# Side-chain preferences of a minibinder against TsaE

The target is TsaE from Acetobacteraceae, a protein involved in making the tRNA modification threonylcarbamoyladenosine. The modelled binding site consists largely of loops and combines acidic side chains with hydrophobic residues and accessible backbone.

Target sequence: MLLTLSSPQKTVSLAAQLAARIEPGDCLALTGELGAGKSTFARGFLRVLSEDPALDVPSPSFSLVQPYDTVKGPVFHYDLWRLSGPDELYELAWDDACEAIMIVEWPQRAEELLPINALHLTFSYGEAENERKVLLEGWPEERLTGLAL

The starting design is a helical minibinder of 92 residues: SRRAIRETVERSLRVMEQLSGGDVALIEKARKLLERMYWAPNDEKEGIKEEALHHTVEVAREKDALSPEEKERKIEEQRGLLQRLYELLKQQ

Modelled complex:
């Protein structure tokens, strides 16, 4: 499913709609170039689930993982760019995170340890300056029914 | 459990890596079949399991990454892993 995000507010709207559908055990895998919308999405998603519109959500570049307490239980935010190899994930609470909600940046670094049930969001630049696109893959269409941008 | 599912999927994809000689497209097709099995209704999962096994046999025939005897062992290993995954997913 390819969606057009005409403004950053549309990215936040998508984040809110996916936050409404997410359940413990789910994983959101985020891919895309710098500035393509990943951080805007992750921040919007965590702000909605935490019920805190001012929540600061930096990518965990050095710690590789940052947990959050939310109304749907723990959420684990990973940035795997600096990951040495997939086996390092077991030292980063991966088993606990797979039972909770996960947001994973640079999901390719997890290789075969990435949950098979992940929703993949691939962000890219659109034609207009503030326009982005996102490709959603991995979830069945019925789970994405009613997304309104 | 989610851990048993993850470990079984990991092993299944490693078998595909060995049979395909690391061919990314063939491994990705296997991964997508496992994704379909995960989300499918229980009465559809067996058919998808059979599709995944068929893909395994086709990869083994198409690639020469392993000896004929090693290919046969890996096909049987994959059959067992796919059956285990099917059983784990039905219990979920």
């Amino acid at each position: 499913m390819l969606l057009t995000l005409s403004s950053p507010q549309k990215t936040v709207s998508l984040a809110a709609q996916l936050a409404a559908r997410i359940e413990p055990g789910d994983c959101l895998a985020l891919t895309g170039e710098l500035g393509a919308g990943k951080s805007t999405f992750a921040r919007g998603f965590l702000r909605v689930l935490s019920e805190d519109p001012a929540l600061d959500v930096p990518s965990p570049s050095f710690s590789l993982v940052q947990p959050y307490d939310t109304v749907k239980g723990p959420v684990f935010h990973y940035d795997l760019w600096r990951l040495s190899g997939p086996d390092e994930l077991y030292e980063l609470a991966w088993d606990d995170a797979c039972e909770a909600i996960m947001i994973v940046e640079w999901p390719q670094r997890a290789e075969e340890l990435l949950p098979i049930n992940a929703l993949h969001l691939t962000f890219s630049y659109g034609e207009a300056e503030n326009e982005r696109k996102v490709l959603l893959e991995g979830w069945p269409e019925e789970r994405l029914t009613g997304l309104a941008l | 459990s989610r851990r048993a599912i993850r470990e079984t999927v990991e092993r299944s994809l490693r078998v595909m890596e060995q049979l395909s000689g690391g061919d990314v497209a063939l491994i990705e097709k296997a991964r997508k079949l496992l994704e379909r099995m995960y989300w499918a209704p229980n009465d559809e999962k067996e058919g998808i399991k059979e599709e995944a096994l068929h893909h395994t046999v086709e990869v083994a025939r198409e690639k020469d990454a392993l000896s004929p005897e090693e290919k046969e062992r890996k096909i049987e290993e994959q059959r067992g892993l796919l059956q285990r995954l099917y059983e784990l997913l039905k219990q979920q």

The binder's first helix faces the target's Asp95, Glu99 and Glu112, while its second lies against Ile116, Asn117 and the loop from Gly138 to Pro140. All structures and effects on binding described here come from computation, not experiment. Each variant is made from the best design so far and compared with it.

## The acidic patch and the neighbouring Ile116

The first variant carries E10T in helix 1. The binder's Glu10 rests against the target's Glu112 and Leu113, which brings two negative charges close together. The variant ranks far better, and the swap is kept. Thr10 touches the same residues and adds a hydrogen bond to the backbone of Glu112, although the binder's Arg2 loses some contact with the target. The gain probably reflects both relief of charge repulsion and the new bond, effects that this swap cannot separate.

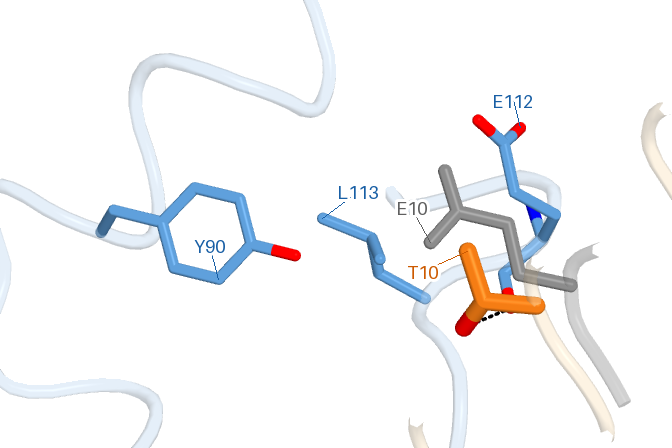
E10T is shown with the old side chain in gray, the new one in orange and the target's Tyr90, Glu112 and Leu113 in blue. Only one of the repeated predictions is pictured each time, with dashes for its possible hydrogen bonds; the text counts only contacts that most of the models share.

In helix 2, Y38Q replaces a tyrosine that lies against the target's Ile116 and Asn117. Predicted binding is far weaker, and Tyr38 stays. The variant cannot be placed reliably on the target, so its contacts are unknown. A flexible, polar glutamine may be a poor substitute for the broad face of a ring.

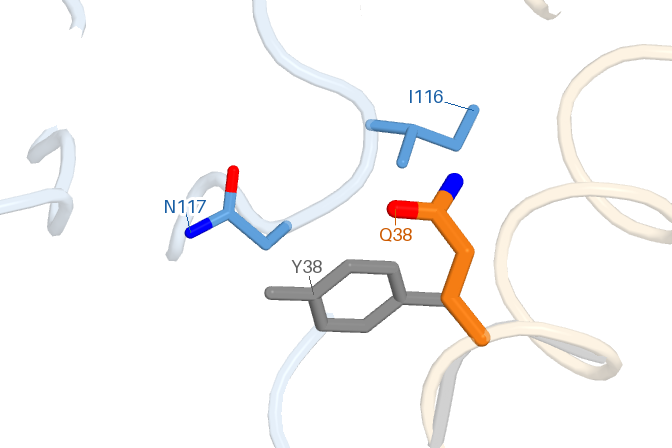
Y38Q is laid onto the earlier design's pose, beside the target's Ile116 and Asn117.

R6T shortens a helix 1 arginine that forms salt bridges with the target's Asp95 and Glu99 and touches Cys98. This variant ranks worse and is set aside. The binder shifts, with Thr6 meeting the target's Leu113 and Arg2 gaining contacts at Cys98 and Glu99. Farther along the helix, Thr10 and Leu13 lose packing, and Arg14 loses its salt bridge to the target's Asp87. The reach and charge of Arg6 thus seem to help position the whole helix.

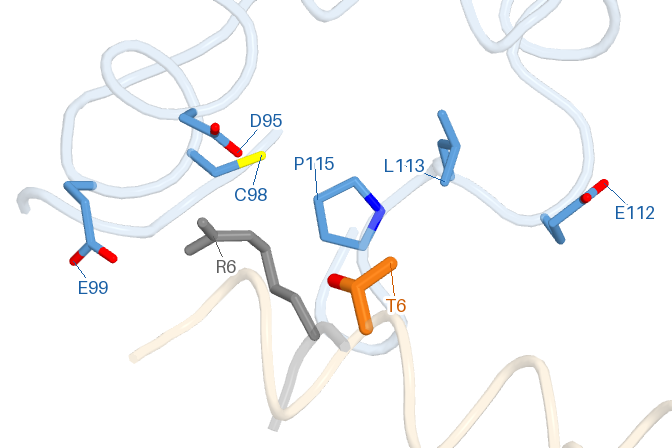
R6T is shown with the target's Asp95, Cys98, Glu99, Glu112, Leu113 and Pro115.

The binder's Arg31, in helix 2, hydrogen bonds to the target backbone at Glu111 and Leu114. With R31Y, the design is predicted to bind far more weakly, so the arginine is retained. Tyr31 touches the target's Ile116 but makes neither bond. Arginine can donate hydrogen bonds to several backbone carbonyls at once, and added hydrophobic contact apparently does not make up for them.

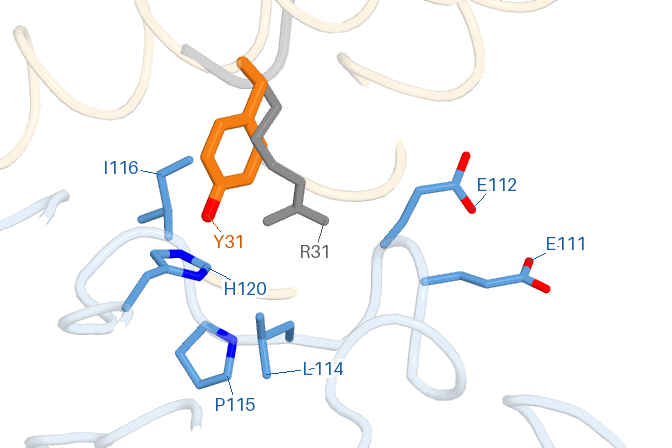
R31Y appears beside target residues including Glu111, Leu114 and Ile116.

One turn along the same helix, E35S changes a glutamate that sits against the target's Ile116 and Gly138. The variant ranks better and becomes the best design so far. Ser35 hydrogen bonds to the backbone of Ile116, suggesting that a small hydroxyl suits this spot better than a longer, charged side chain. Other changes may contribute in either direction: the binder's Glu17 is no longer close to the like charge of the target's Glu112, while Arg31 loses its bond to Glu111 and Arg2 its contact with Gly25.

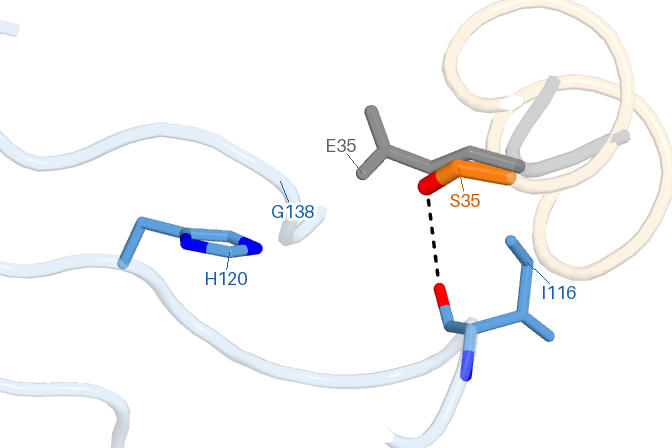
E35S is shown with the target's Ile116, His120 and Gly138.

Y38A cuts the binder's Tyr38, still resting on the target's Ile116 and Asn117, back to a methyl group. It ranks far worse and is dropped. As with glutamine, no dependable model of the complex emerges. Alanine favors helices, so the loss of the ring's packing surface is a likelier cause than disruption of helix 2.

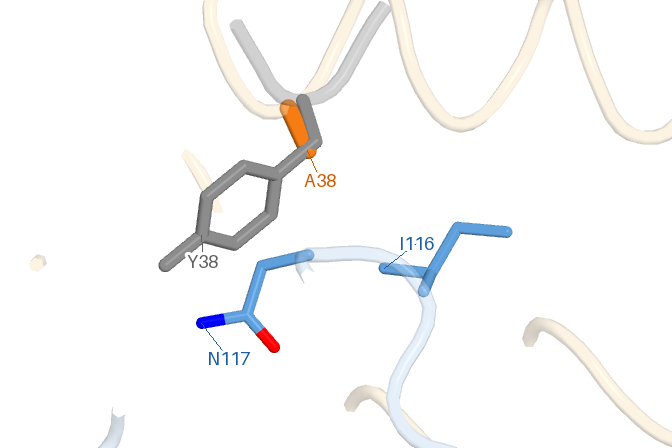
Y38A is shown next to the target's Ile116 and Asn117.

## The Glu111 to Asn117 loop and its flanks

E17R reverses the charge of a helix 1 residue that has no consistent contact with the target at this stage. The result is predicted to bind more tightly, and Arg17 is carried forward. It forms salt bridges with the target's Glu111 and Glu112 and lies against the latter. In helix 2, Arg31 regains its bond to the Glu111 backbone, and Ser35 adds one to the backbone of Gly138. The simplest explanation is that a long, positive side chain complements the two adjacent acids.

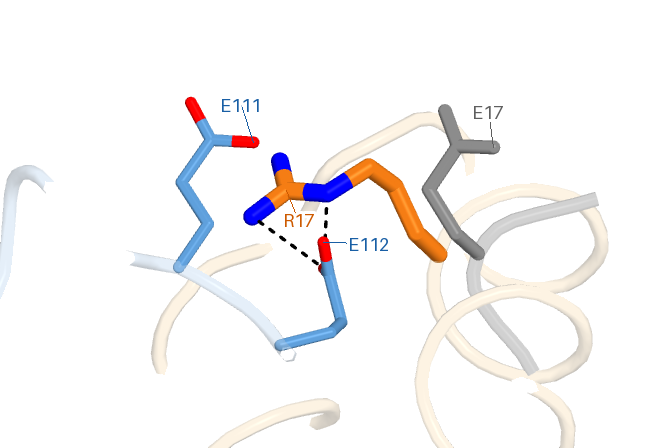
E17R is shown with the target's Glu111 and Glu112.

The next variant, Y38Q+W39G, alters two neighbours in helix 2. Tyr38 covers the target's Ile116 and Asn117, while Trp39 touches Asn117, Trp139, Pro140 and Arg143 and hydrogen bonds to the Gly138 backbone. The pair ranks far worse, and neither swap is kept. Gln38 reaches only Ile116, and Gly39 has no lasting contact. The binder's Leu34 also parts from Ile116, and Ser35 loses its bond to Gly138. Removing both rings probably strips away much of this helix's packing, but Y38Q alone ranks far worse in an earlier design, so the cost of W39G cannot be assigned.

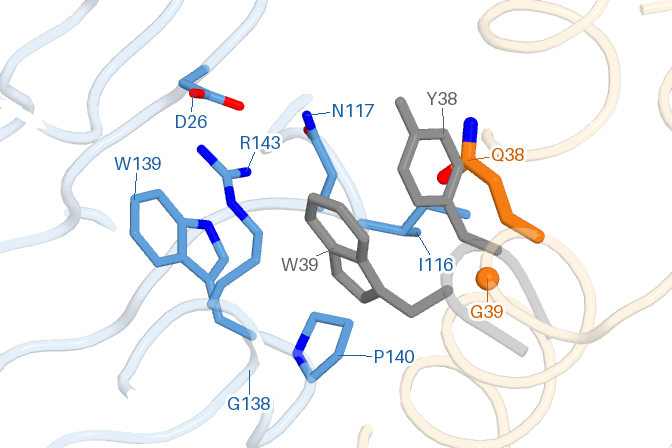
Y38Q+W39G is shown with target residues including Ile116, Asn117, Gly138, Trp139, Pro140 and Arg143.

R31D puts an aspartate where the binder's Arg31 hydrogen bonds to the backbone of the target's Glu111. Modelled binding becomes far weaker, and Arg31 again stays. Asp31 only grazes Ile116. Its negative charge may be unwelcome near the acidic loop, but because neutral tyrosine also fares badly, the loss of arginine's hydrogen bonding and positive charge better explains both results.

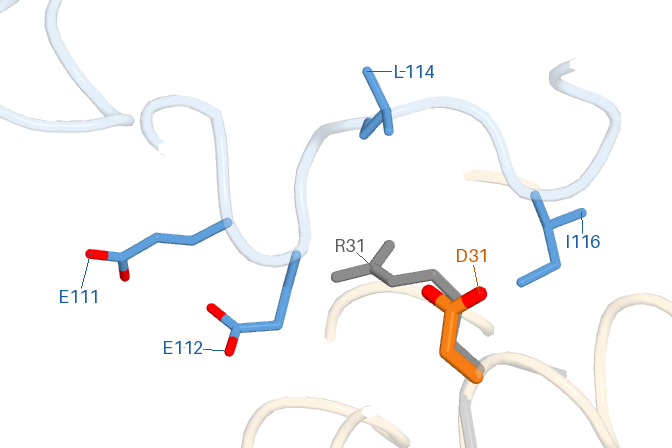
R31D appears with the target's Glu111, Glu112, Leu114 and Ile116.

R14S+L34W changes both contacting helices. Arg14 forms salt bridges with the target's Asp87 and Glu112 and leans on the latter, while Leu34 touches Ile116. The variant ranks worse and is not taken further. Ser14 makes only marginal contact with Glu112, whereas Trp34 still meets Ile116. The missing salt bridges are a plausible cause, although the bulk of tryptophan could also matter, and neither swap is tested alone.

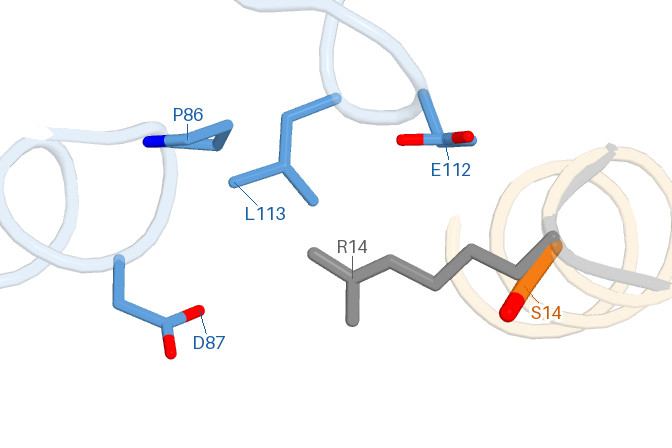
The R14S swap is shown with the target's Pro86, Asp87, Glu112 and Leu113.

## Around Ile116 and Asn117

Y38F removes just the hydroxyl from the binder's Tyr38, which lies on the target's Ile116 and Asn117. The ranking is essentially unchanged, and the design keeps tyrosine. Phe38 preserves both contacts. Taken with the glutamine and alanine variants, this suggests that the aromatic ring does the work and the hydroxyl adds little.

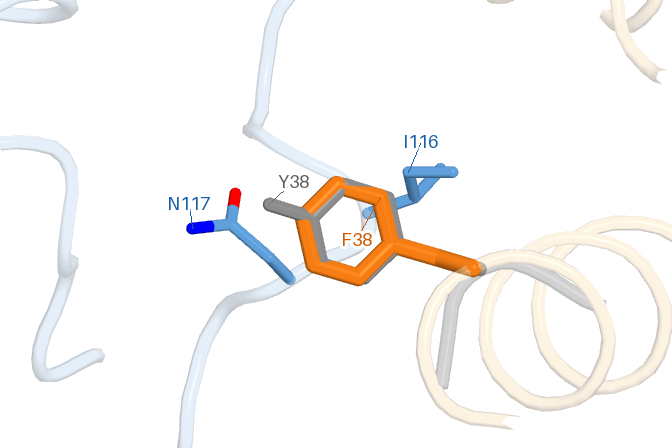
Y38F is shown beside the target's Ile116 and Asn117.

Y38R exchanges the same tyrosine, with the same two partners, for a long, positive side chain. This variant is predicted to bind more weakly and is set aside. Arg38 maintains contact with Ile116 but not Asn117, and the binder's Thr10 loses its packing against the target's Glu112. Arginine's aliphatic stem and flat tip may partly imitate a ring, which would fit a penalty smaller than those of glutamine and alanine in earlier designs.

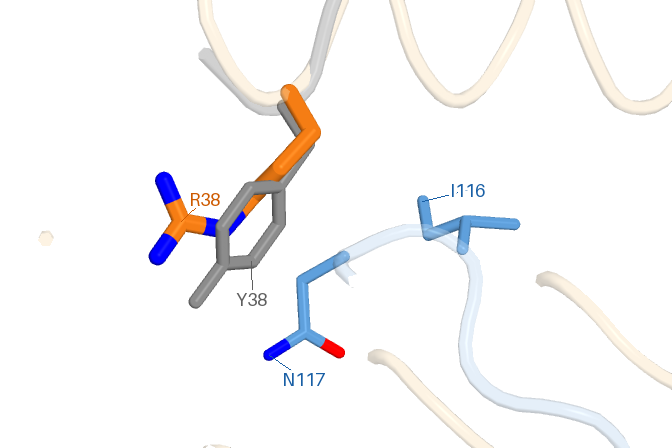
Y38R is shown with the target's Ile116 and Asn117.

V9A+E62I combines a swap at helix 1's Val9, which touches the target's Ile116, with one at helix 3's Glu62, which has no regular partner on the target. The variant ranks better, and both swaps are adopted. Ala9 still touches Ile116, Ile62 gains no stable contact, and the binder's Arg14 loses its salt bridge to Glu112. These contacts do not explain the gain. Alanine's preference for helices or the removal of a negative charge might help, but neither swap can be credited separately.

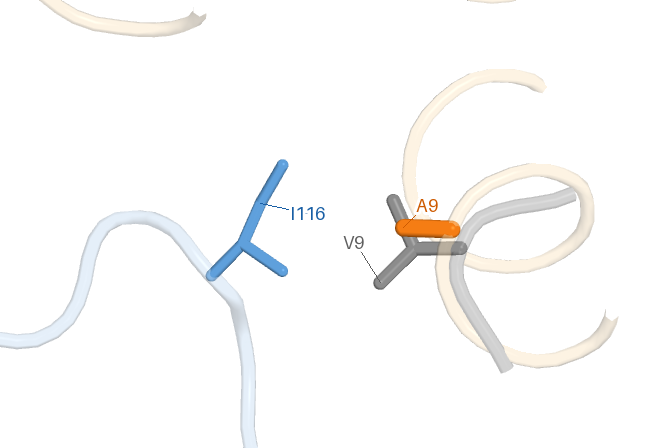
The V9A swap is shown next to the target's Ile116.

## The Asn117 and Gly138 loops, and the binder's third helix

W39Y places a smaller ring where the binder's Trp39 meets the target's Asn117, Trp139, Pro140 and Arg143 and bonds to the Gly138 backbone. Predicted binding is about the same, so tryptophan remains. Tyr39 lies against Asn117, Gly138, Trp139 and Pro140, and it hydrogen bonds to Trp139 and the Asn117 backbone. These interactions appear to offset the lost Arg143 contact and Gly138 bond.

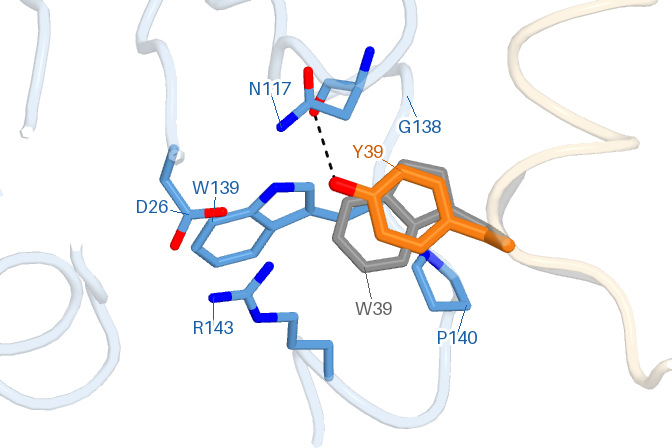
W39Y appears with the target's Asp26, Asn117, Gly138, Trp139, Pro140 and Arg143.

Y38F is now made in the design containing Ala9 and Ile62, where Tyr38 still rests on the target's Ile116 and Asn117. It ranks about level with the best design so far and is not adopted. Phe38 again holds both contacts, supporting the inference that the hydroxyl is dispensable.

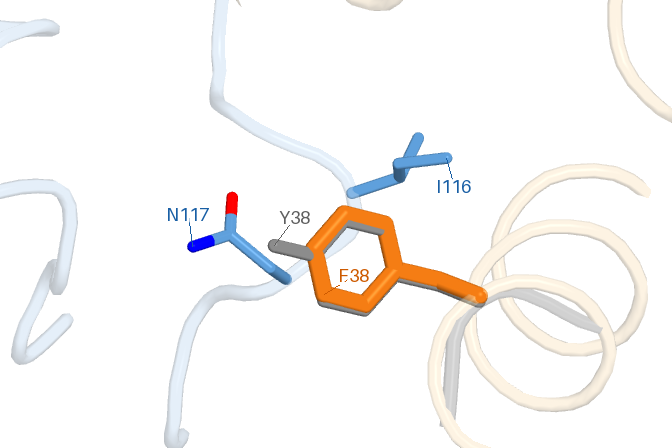
Y38F in this later design is shown with the target's Ile116 and Asn117.

K45R exchanges one positive residue for another in helix 3, where Lys45 makes no persistent contact with the target. The ranking hardly moves, and lysine stays. Arg45 does not engage the target either, so a swap that preserves charge here presumably leaves the interface undisturbed.

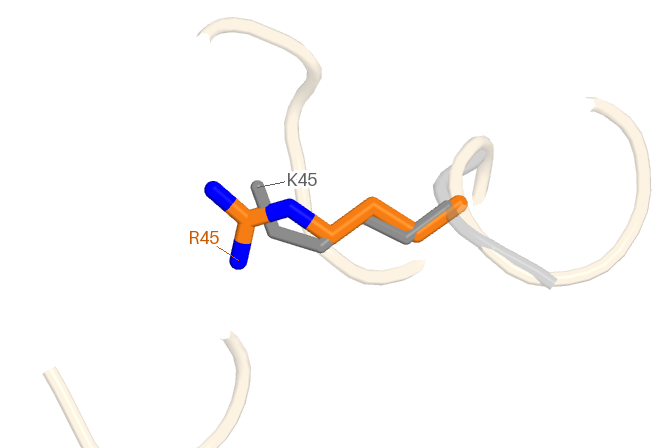
K45R is shown with no target residue near enough to be drawn.

## The interface as a whole

The best design overall carries V9A+E10T+E17R+E35S+E62I. It ranks far better than the starting design, and its interface is predicted with confidence.

Final sequence: SRRAIRETATRSLRVMRQLSGGDVALIEKARKLLSRMYWAPNDEKEGIKEEALHHTVEVARIKDALSPEEKERKIEEQRGLLQRLYELLKQQ

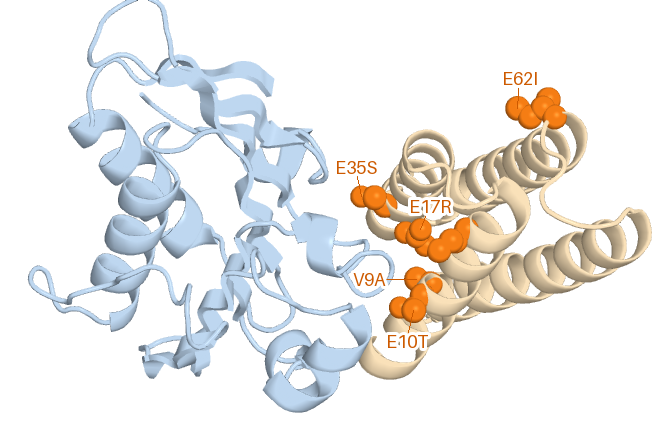
The final complex is shown with the target in pale blue, the binder in pale orange and the side chains that differ from the start as orange spheres.

Along helix 1, the predictions favor long, positive side chains facing the target's acids. In the final model, the binder's Arg2 and Arg6 pair with Glu99, Arg3 with Asp95, Arg14 with Asp87, and Arg17 with Glu111 and Glu112. Single swaps support this preference at positions 6 and 17. Position 10 favors a small, neutral residue able to bond to the target backbone, such as threonine, and alanine suffices at position 9.

Along helix 2, the predictions favor serine at position 35 and aromatic rings at the next turn: tyrosine or phenylalanine at 38, over the target's Ile116 and Asn117, and tryptophan or tyrosine at 39, against Trp139 and Pro140. Arginine is strongly preferred to tyrosine or aspartate at position 31, although its backbone bond is not among the final model's contacts. The choices to avoid, by these predictions, are acidic side chains facing the target's Glu111 and Glu112, the loss of the binder's Arg6 or Arg31, and a non-aromatic residue at position 38.